# Designing a nanobody against a cyanobacterial cupin

A tryptophan, with its broad aromatic ring, stands out on the strands that form this binding site, among other aromatics, aliphatic side chains and glutamates. The target is a cupin domain-containing protein from Oscillatoriaceae, and the binder is a 119-residue nanobody.

Target sequence: MINESRINEIKNTWVKKGFKCEVSITPPGEYWSSDGHETDEVIIPLEGELELSLRGKTFRSTIGEEIVIPAGEPHTFKSVGKVASRVYWLYGYEHE

Starting nanobody: EVQLVESGGGLVQPGGSLRLSCAASGRSISYYRVGWFRQAPGQEREFVALISARGSRTDYSDSAKGRFTISRDNAKNTVYLQMNSLKPEDTGVYFCAAGQPPPGDWKYWGQGTQVTVSS

This is the structural model for those sequences.
């Protein structure tokens, strides 16, 4: 059950801090990793199943959850369901 | 996985225009944000422009603003960089790259296309 009002409230809180927001779609089975970035990042899952590894823990995302990835923190994520994983991705760093 | 191939580079006089293409295969480009980067000899690769996967957000380097336009045609599986008012300082090898969240983690890269701006 998705509460879009709560999701938008979380998103807007970070946008007011100057974070950029992008809808990101990861095809089933695709895997991504990062050594970390210069600012915090936030993921809000919207659809599909996402598996994340962060700070030595691997877990499945919950739709509507605010997932904060601290600056400099290595992390991975993988779309593990049958449909693409759709998320809000909030970030504060410059383009590379 | 997705494969990217750039085309459209060449030799052009200052003030001229070129349109670069980044053709994707193996997977739909619509999944990815796409960026253009360039590298001159002896210099680090630098950001030029990006477009979000849905096309709703674009960003440009200071040197590209007002002269370059990034666009996407997901039906043709292709991203474009229209370069106008070219200057000798724009000379370099231009690469397209595809990223997935988070932004800035560019995983897939093309081989590059040479752009040379000289008299």
């Amino acid at each position: 059950m998705i509460n879009e009002s709560r999701i938008n409230e979380i998103k807007n809180t970070w946008v007011k801090k100057g974070f950029k927001c992008e809808v990101s779609i990861t095809p089933p089975g695709e895997y991504w990793s990062s050594d970390g970035h210069e600012t915090d990042e936030v993921i809000i899952p919207l659809e599909g199943e996402l598996e994340l590894s962060l700070r030595g823990k691997t877990f499945r995302s919950t739709i509507g959850e605010e997932i904060v990835i601290p600056a400099g923190e290595p992390h991975t994520f993988k779309s593990v369901g049958k449909v693409a994983s759709r998320v809000y991705w909030l970030y504060g760093y410059e383009h590379e | 996985e997705v494969q990217l191939v750039e085309s459209g580079g060449g030799l052009v006089q200052p003030g001229g225009s070129l349109r670069l293409s980044c053709a994707a295969s193996g997977r739909s480009i619509s999944y990815y944000r796409v960026g253009w980067f360039r590298q001159a000899p002896g210099q680090e690769r630098e950001f030029v422009a990006l477009i979000s996967a849905r096309g709703s957000r674009t960003d440009y380097s200071d040197s590209a603003k007002g002269r370059f336009t990034i666009s996407r045609d997901n039906a043709k599986n292709t991203v474009y960089l229209q370069m106008n008012s070219l200057k000798p300082e724009d000379t370099g090898v231009y690469f397209c790259a595809a990223g997935q969240p988070p932004p800035g983690d560019w995983k897939y890269w093309g081989q590059g296309t040479q752009v040379t701006v000289s008299s």

Numbering runs sequentially along each chain, without an antibody scheme. All structures and outcomes here are computed by a prediction model, so real binding may differ.

At the start, the binder's CDR1 meets target I25, P27, E30 and W32, while CDR2 lies near target K20. Three prolines in CDR3, at 101 to 103, rest against a surface that includes target F77, W89 and Y91.

## 1. S56V+Q100G+P103G

What happens with a valine in CDR2 and two glycines in CDR3?

Result: Predicted affinity increases, and all three replacements are carried forward. Binder Q100 gives up hydrogen bonds to target S24 and I25, and D105 loses its own to target S34 and H37. G103 trades the proline's contacts with target Y91 and Y93 for a backbone hydrogen bond to H37, while position 56 still has no steady partner. A more flexible CDR3 may settle better, but no replacement can be credited alone.

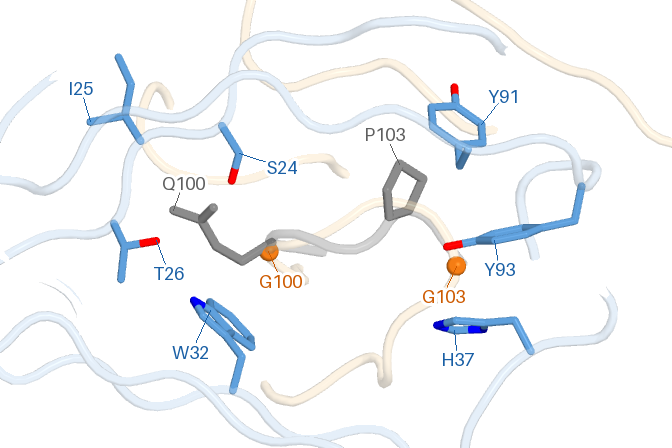
Q100G+P103G near target S24, W32, H37 and Y91, with old side chains gray, new ones orange and target residues blue. Here and below, any dashes link polar atoms that lie close in one sampled model; some don't hold up in repeat predictions, and the text doesn't count them.

## 2. Y31F+R57Y+G100Q

How does the binder fare with a replacement in each CDR, including the original glutamine at 100?

Result: The predicted effect is strongly negative, and no reliable pose emerges. Binder Y31 had rested on target I25 and P27, and R57 had a salt bridge to target E22 and a hydrogen bond to Y91. Tyrosine cannot form that bridge, but the other two replacements could equally be responsible.

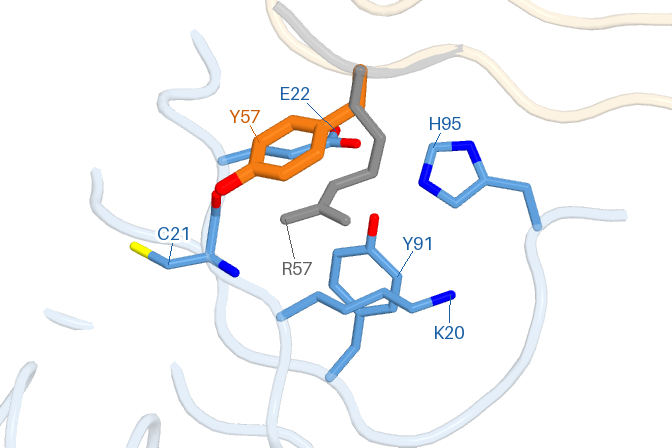
R57Y, laid onto the earlier pose, near target K20, E22 and Y91.

## 3. P101N

Can asparagine stand in for the first CDR3 proline?

Result: Predicted affinity decreases. Binder N101 keeps the proline's contacts with target F77 and W89 but loses W32, although G100 gains a backbone hydrogen bond to target S24. In this pose, the amide seems to sit among aromatic rings without a polar partner.

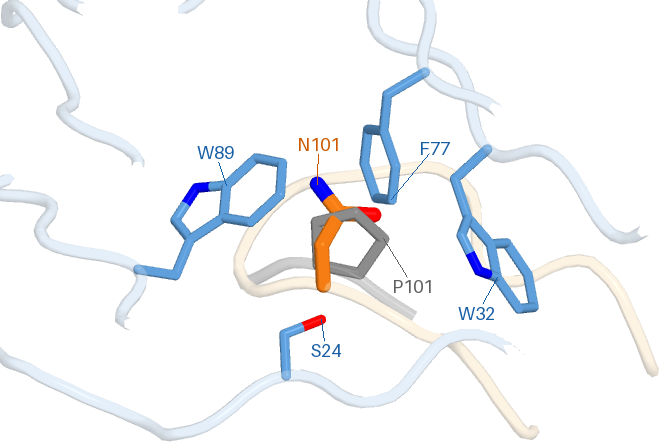
P101N beside target S24, W32, F77 and W89.

## 4. Y108K

Near the end of CDR3, how does lysine compare with tyrosine?

Result: The predicted effect is negative. Binder Y108 lies against target E30 and hydrogen-bonds to it, whereas K108 finds no lasting contact despite its complementary charge. New bonds from binder D105 to target S33 apparently fail to compensate.

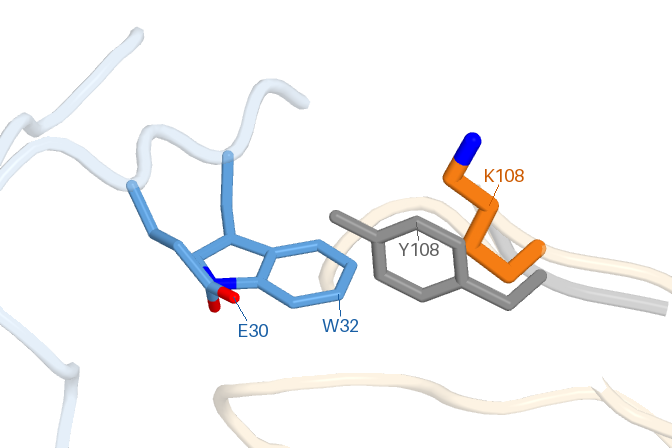
Y108K near target E30 and W32.

## 5. S52K+R57N+P101W

What follows from two polar replacements in CDR2 and a tryptophan in CDR3?

Result: Predicted affinity falls sharply, with no dependable placement of the binder. Its S52 had only grazed target E22, R57 had paired with that glutamate, and P101 had nestled against target W32, F77 and W89. Tryptophan may overcrowd the proline's space, though its effect is not isolated.

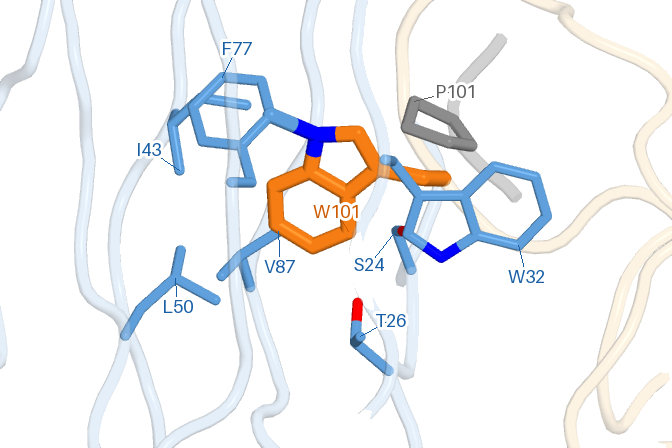
P101W among target S24, W32, I43, F77 and V87.

## 6. Y31M+S52Y+W106H

And if one aromatic is removed, one added and one made smaller?

Result: This variant has a large negative predicted effect, and its pose is uncertain. It replaces the binder ring lying on target I25 and P27 and adds bulk near target E22. Binder W106 had no steady target contact but might support its own loop. The contacts do not single out a cause.

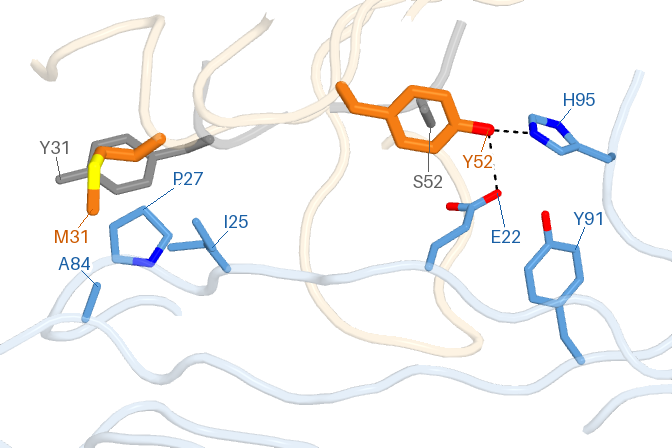
Y31M+S52Y near target E22, I25, P27 and A84.

## 7. R54M+K107R

What do methionine in CDR2 and arginine in CDR3 bring?

Result: The predicted effect is positive, making this the best design so far. Binder M54 touches target V23 where arginine touched I25, A53 takes up I25, and R33 gains a salt bridge to target E22. R107 keeps the lysine's contacts with target W32 and the backbone of target Y31, but loses the salt bridge to E30. Methionine plausibly suits this nonpolar patch, though the two replacements share the outcome.

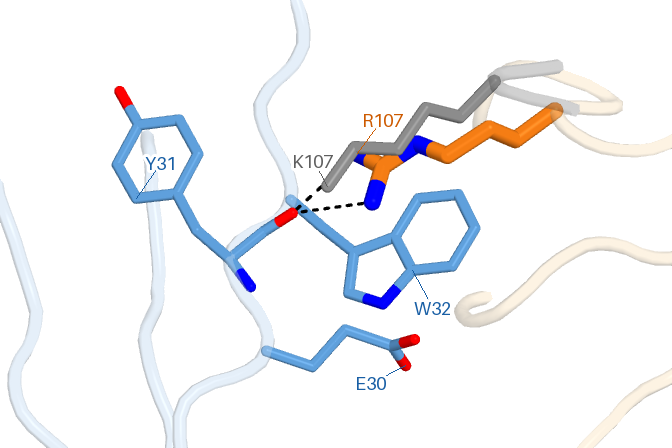
K107R beside target E30, Y31 and W32.

## 8. Y32M

Does CDR1 need a tyrosine at position 32?

Result: Predicted affinity drops steeply, and the model cannot place the binder with confidence. Binder Y32 had hydrogen-bonded to target E30 while lying against both E30 and W32. Methionine offers neither hydroxyl nor flat ring, which suggests that this combination anchors CDR1.

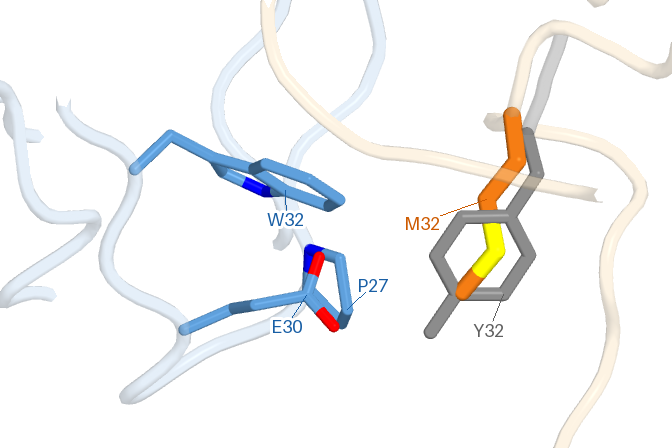
Y32M, laid onto the earlier pose, near target P27, E30 and W32.

## 9. Y31M+A53Y+R57W

How does methionine in CDR1 combine with two new rings in CDR2?

Result: Together they decrease predicted affinity. Binder M31 still covers target I25 and P27 but loses A84, and Y53 reaches target E22 and S24. W57 touches only target K20, while the binder's R33 salt bridge to E22 and M54 contact with V23 disappear. The added bulk may displace CDR2.

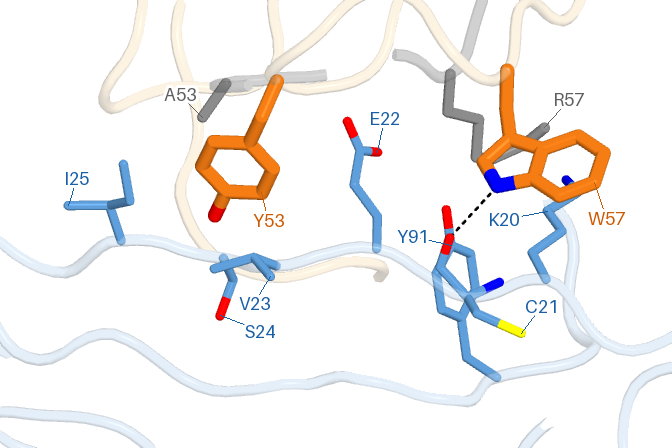
A53Y+R57W along target K20 to I25 and beside Y91.

## 10. P102M

What changes when the middle of the original three prolines becomes methionine?

Result: Predicted affinity increases, and M102 is kept. Binder P102 lay against target E22, W89 and Y91. Methionine reaches I43, F77, V87, W89 and S24, and its backbone bonds to H37 instead of Y93. Its long, flexible side chain probably fills this hydrophobic pocket better.

The pose also shifts. Binder S52, M54 and V56 gain contacts with target E22 or K20, while the R33 salt bridge and the contacts of F47 and L50 with target H95 are lost.

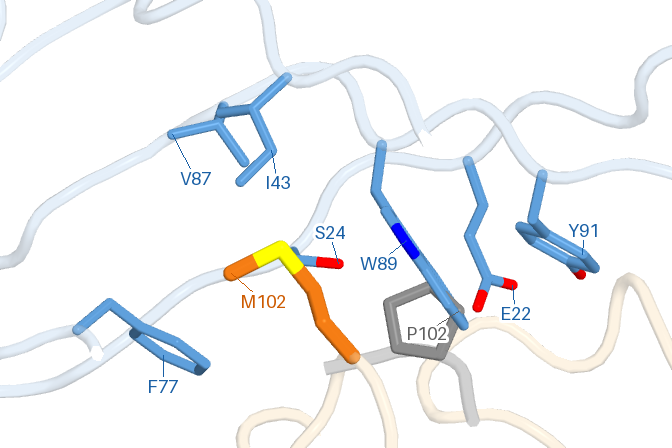
P102M among target I43, F77, V87, W89 and Y91.

## 11. Y31L+P101I+G103F

Is there room for hydrophobic replacements on both sides of M102, with leucine in CDR1?

Result: The predicted effect is heavily negative, leaving no trustworthy pose. Binder P101 had touched target S24 and W32, G103 had brushed H37 and W89, and Y31 had covered I25 and P27. Larger neighbors might crowd M102, but the CDR1 replacement may also contribute.

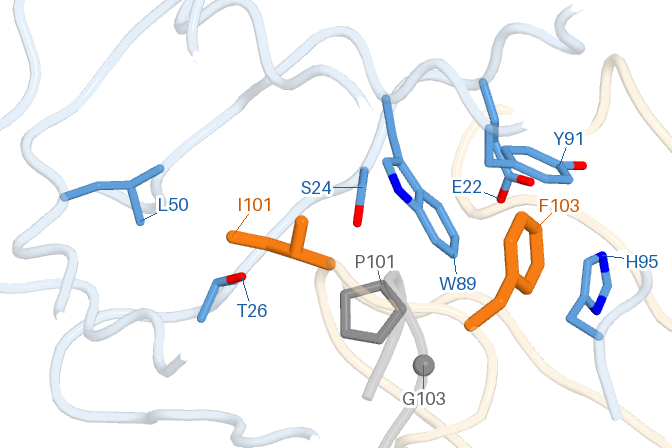
P101I+G103F near target S24, T26, W89 and Y91.

## 12. P101N

What does asparagine at 101 do in the present background?

Result: This time predicted affinity increases, and N101 joins the best design so far. It hydrogen-bonds to target S24 and touches W89, where proline only rested on S24 and W32. Binder G104 also gains a backbone-to-backbone bond with target S33. The pose shift that came with M102 probably gives the amide the partner it lacked in variant 3, so a replacement's value depends on its surroundings.

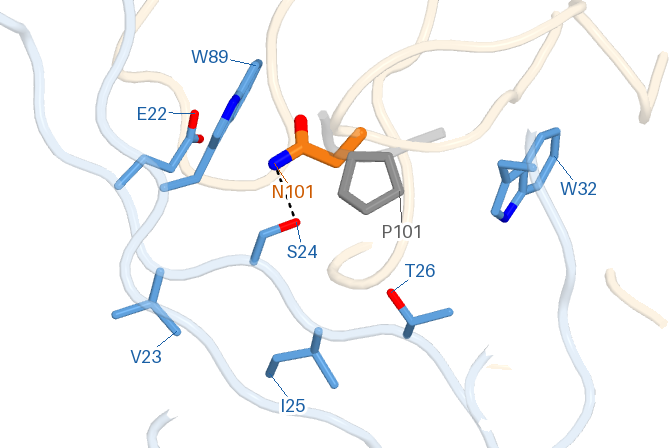
P101N near target S24, W32 and W89.

## 13. R57H

Can histidine take over from this CDR2 arginine?

Result: Predicted affinity is essentially unchanged, and R57 stays. Binder H57 preserves the contact with target Y91 and adds a hydrogen bond to K20, while G55 gains a backbone bond to target E22. Extra hydrogen bonds need not help, perhaps because water serves these groups equally well.

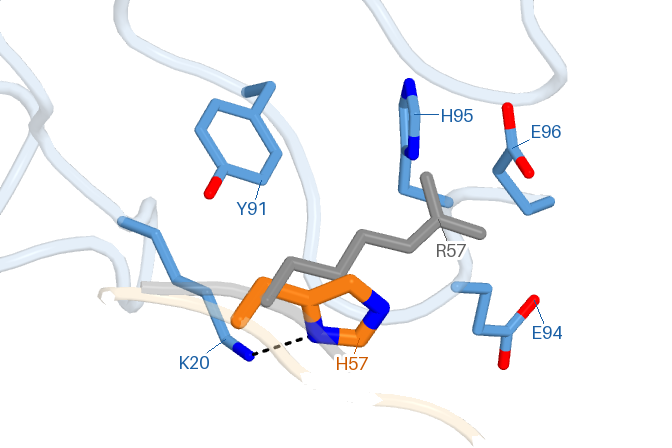
R57H near target K20, Y91 and E94.

## 14. G55E

What if a CDR2 glycine becomes glutamate?

Result: A large decrease in predicted affinity follows. Binder G55 only skims target E22, and E55 has no steady contact. Yet the binder loses M54's backbone bond to target E22, M102's to H37 and N101's contact with W89. Glycine may allow a turn that positions the binder, and repulsion from E22 could add to the cost.

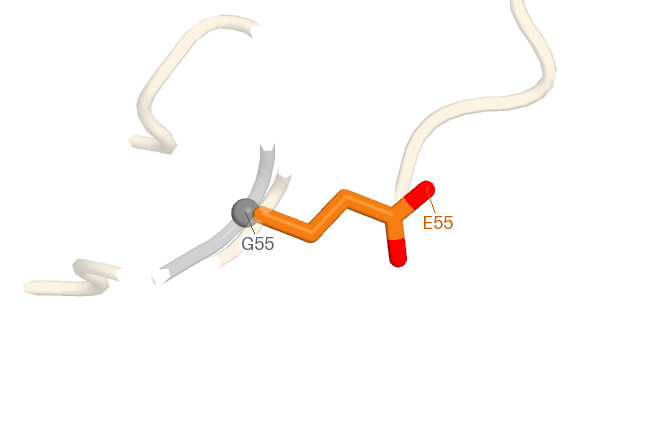
G55E, with no target residue close enough to be drawn.

## 15. R27N+N101R

Suppose an arginine in CDR1 and an asparagine in CDR3 trade places?

Result: The predicted effect is severely negative, and no convincing pose remains. Binder R27 had a salt bridge to target E30, which asparagine cannot supply. R101 would put a long, charged side chain where a small amide fitted between target S24 and W89. Either change could explain the loss.

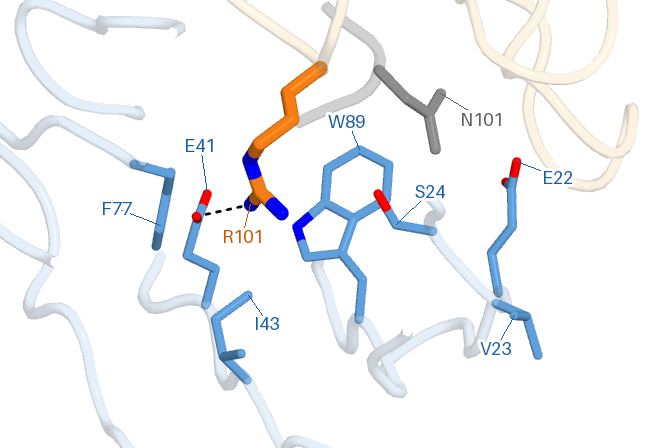
N101R near target S24, I43, F77 and W89.

## 16. R57G

Does position 57 need a side chain at all?

Result: The predicted effect is neutral, so the best design so far stands. Binder G57 replaces arginine's packing on target Y91 with a backbone hydrogen bond, and Y108 loses touch with target W32. Together with R57H, this suggests that the side chain contributes little in this pose.

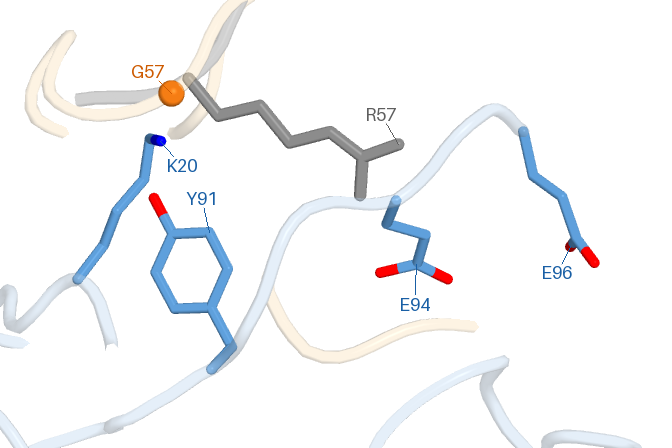
R57G near target K20, Y91 and E96.

## What this target wants

The best design overall is variant 12, carrying R54M+S56V+Q100G+P101N+P102M+P103G+K107R. Its modelled interface is confident, and its predicted affinity is far above that of the start.

Final nanobody: EVQLVESGGGLVQPGGSLRLSCAASGRSISYYRVGWFRQAPGQEREFVALISAMGVRTDYSDSAKGRFTISRDNAKNTVYLQMNSLKPEDTGVYFCAAGGNMGGDWRYWGQGTQVTVSS

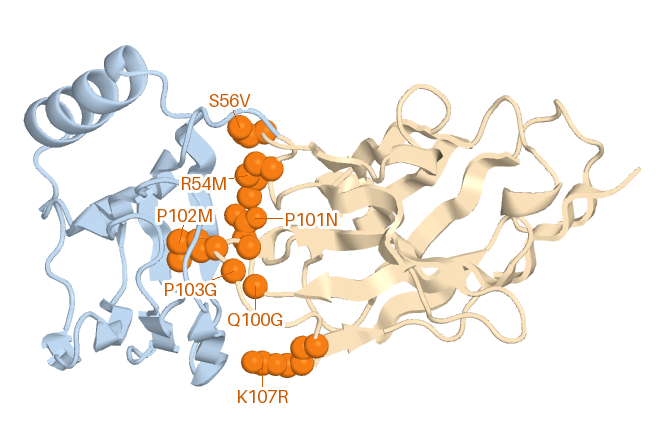
The final complex, with the target pale blue, the binder pale orange and side chains that differ from the start as orange spheres.

The predictions favor a flexible hydrophobic side chain at binder position 102, reaching target I43, F77, V87 and W89. With that methionine in place, they favor a small polar neighbor, N101, bonded to target S24.

Around target E30 and W32, they favor tyrosines at binder positions 32 and 108. Binder R27 pairs with E30, Y31 covers target I25 and P27, and R107 lies on W32, although none of these three is tested alone. In CDR2, S52, M54 and V56 gather around target E22, glycine is preferred at 55, and position 57 accepts arginine, histidine or glycine.

The predictions argue against methionine at binder position 32, lysine at 108 and glutamate at 55. They also discourage bulky side chains at 101 and added rings in CDR2, with less certainty because those appear only alongside other replacements.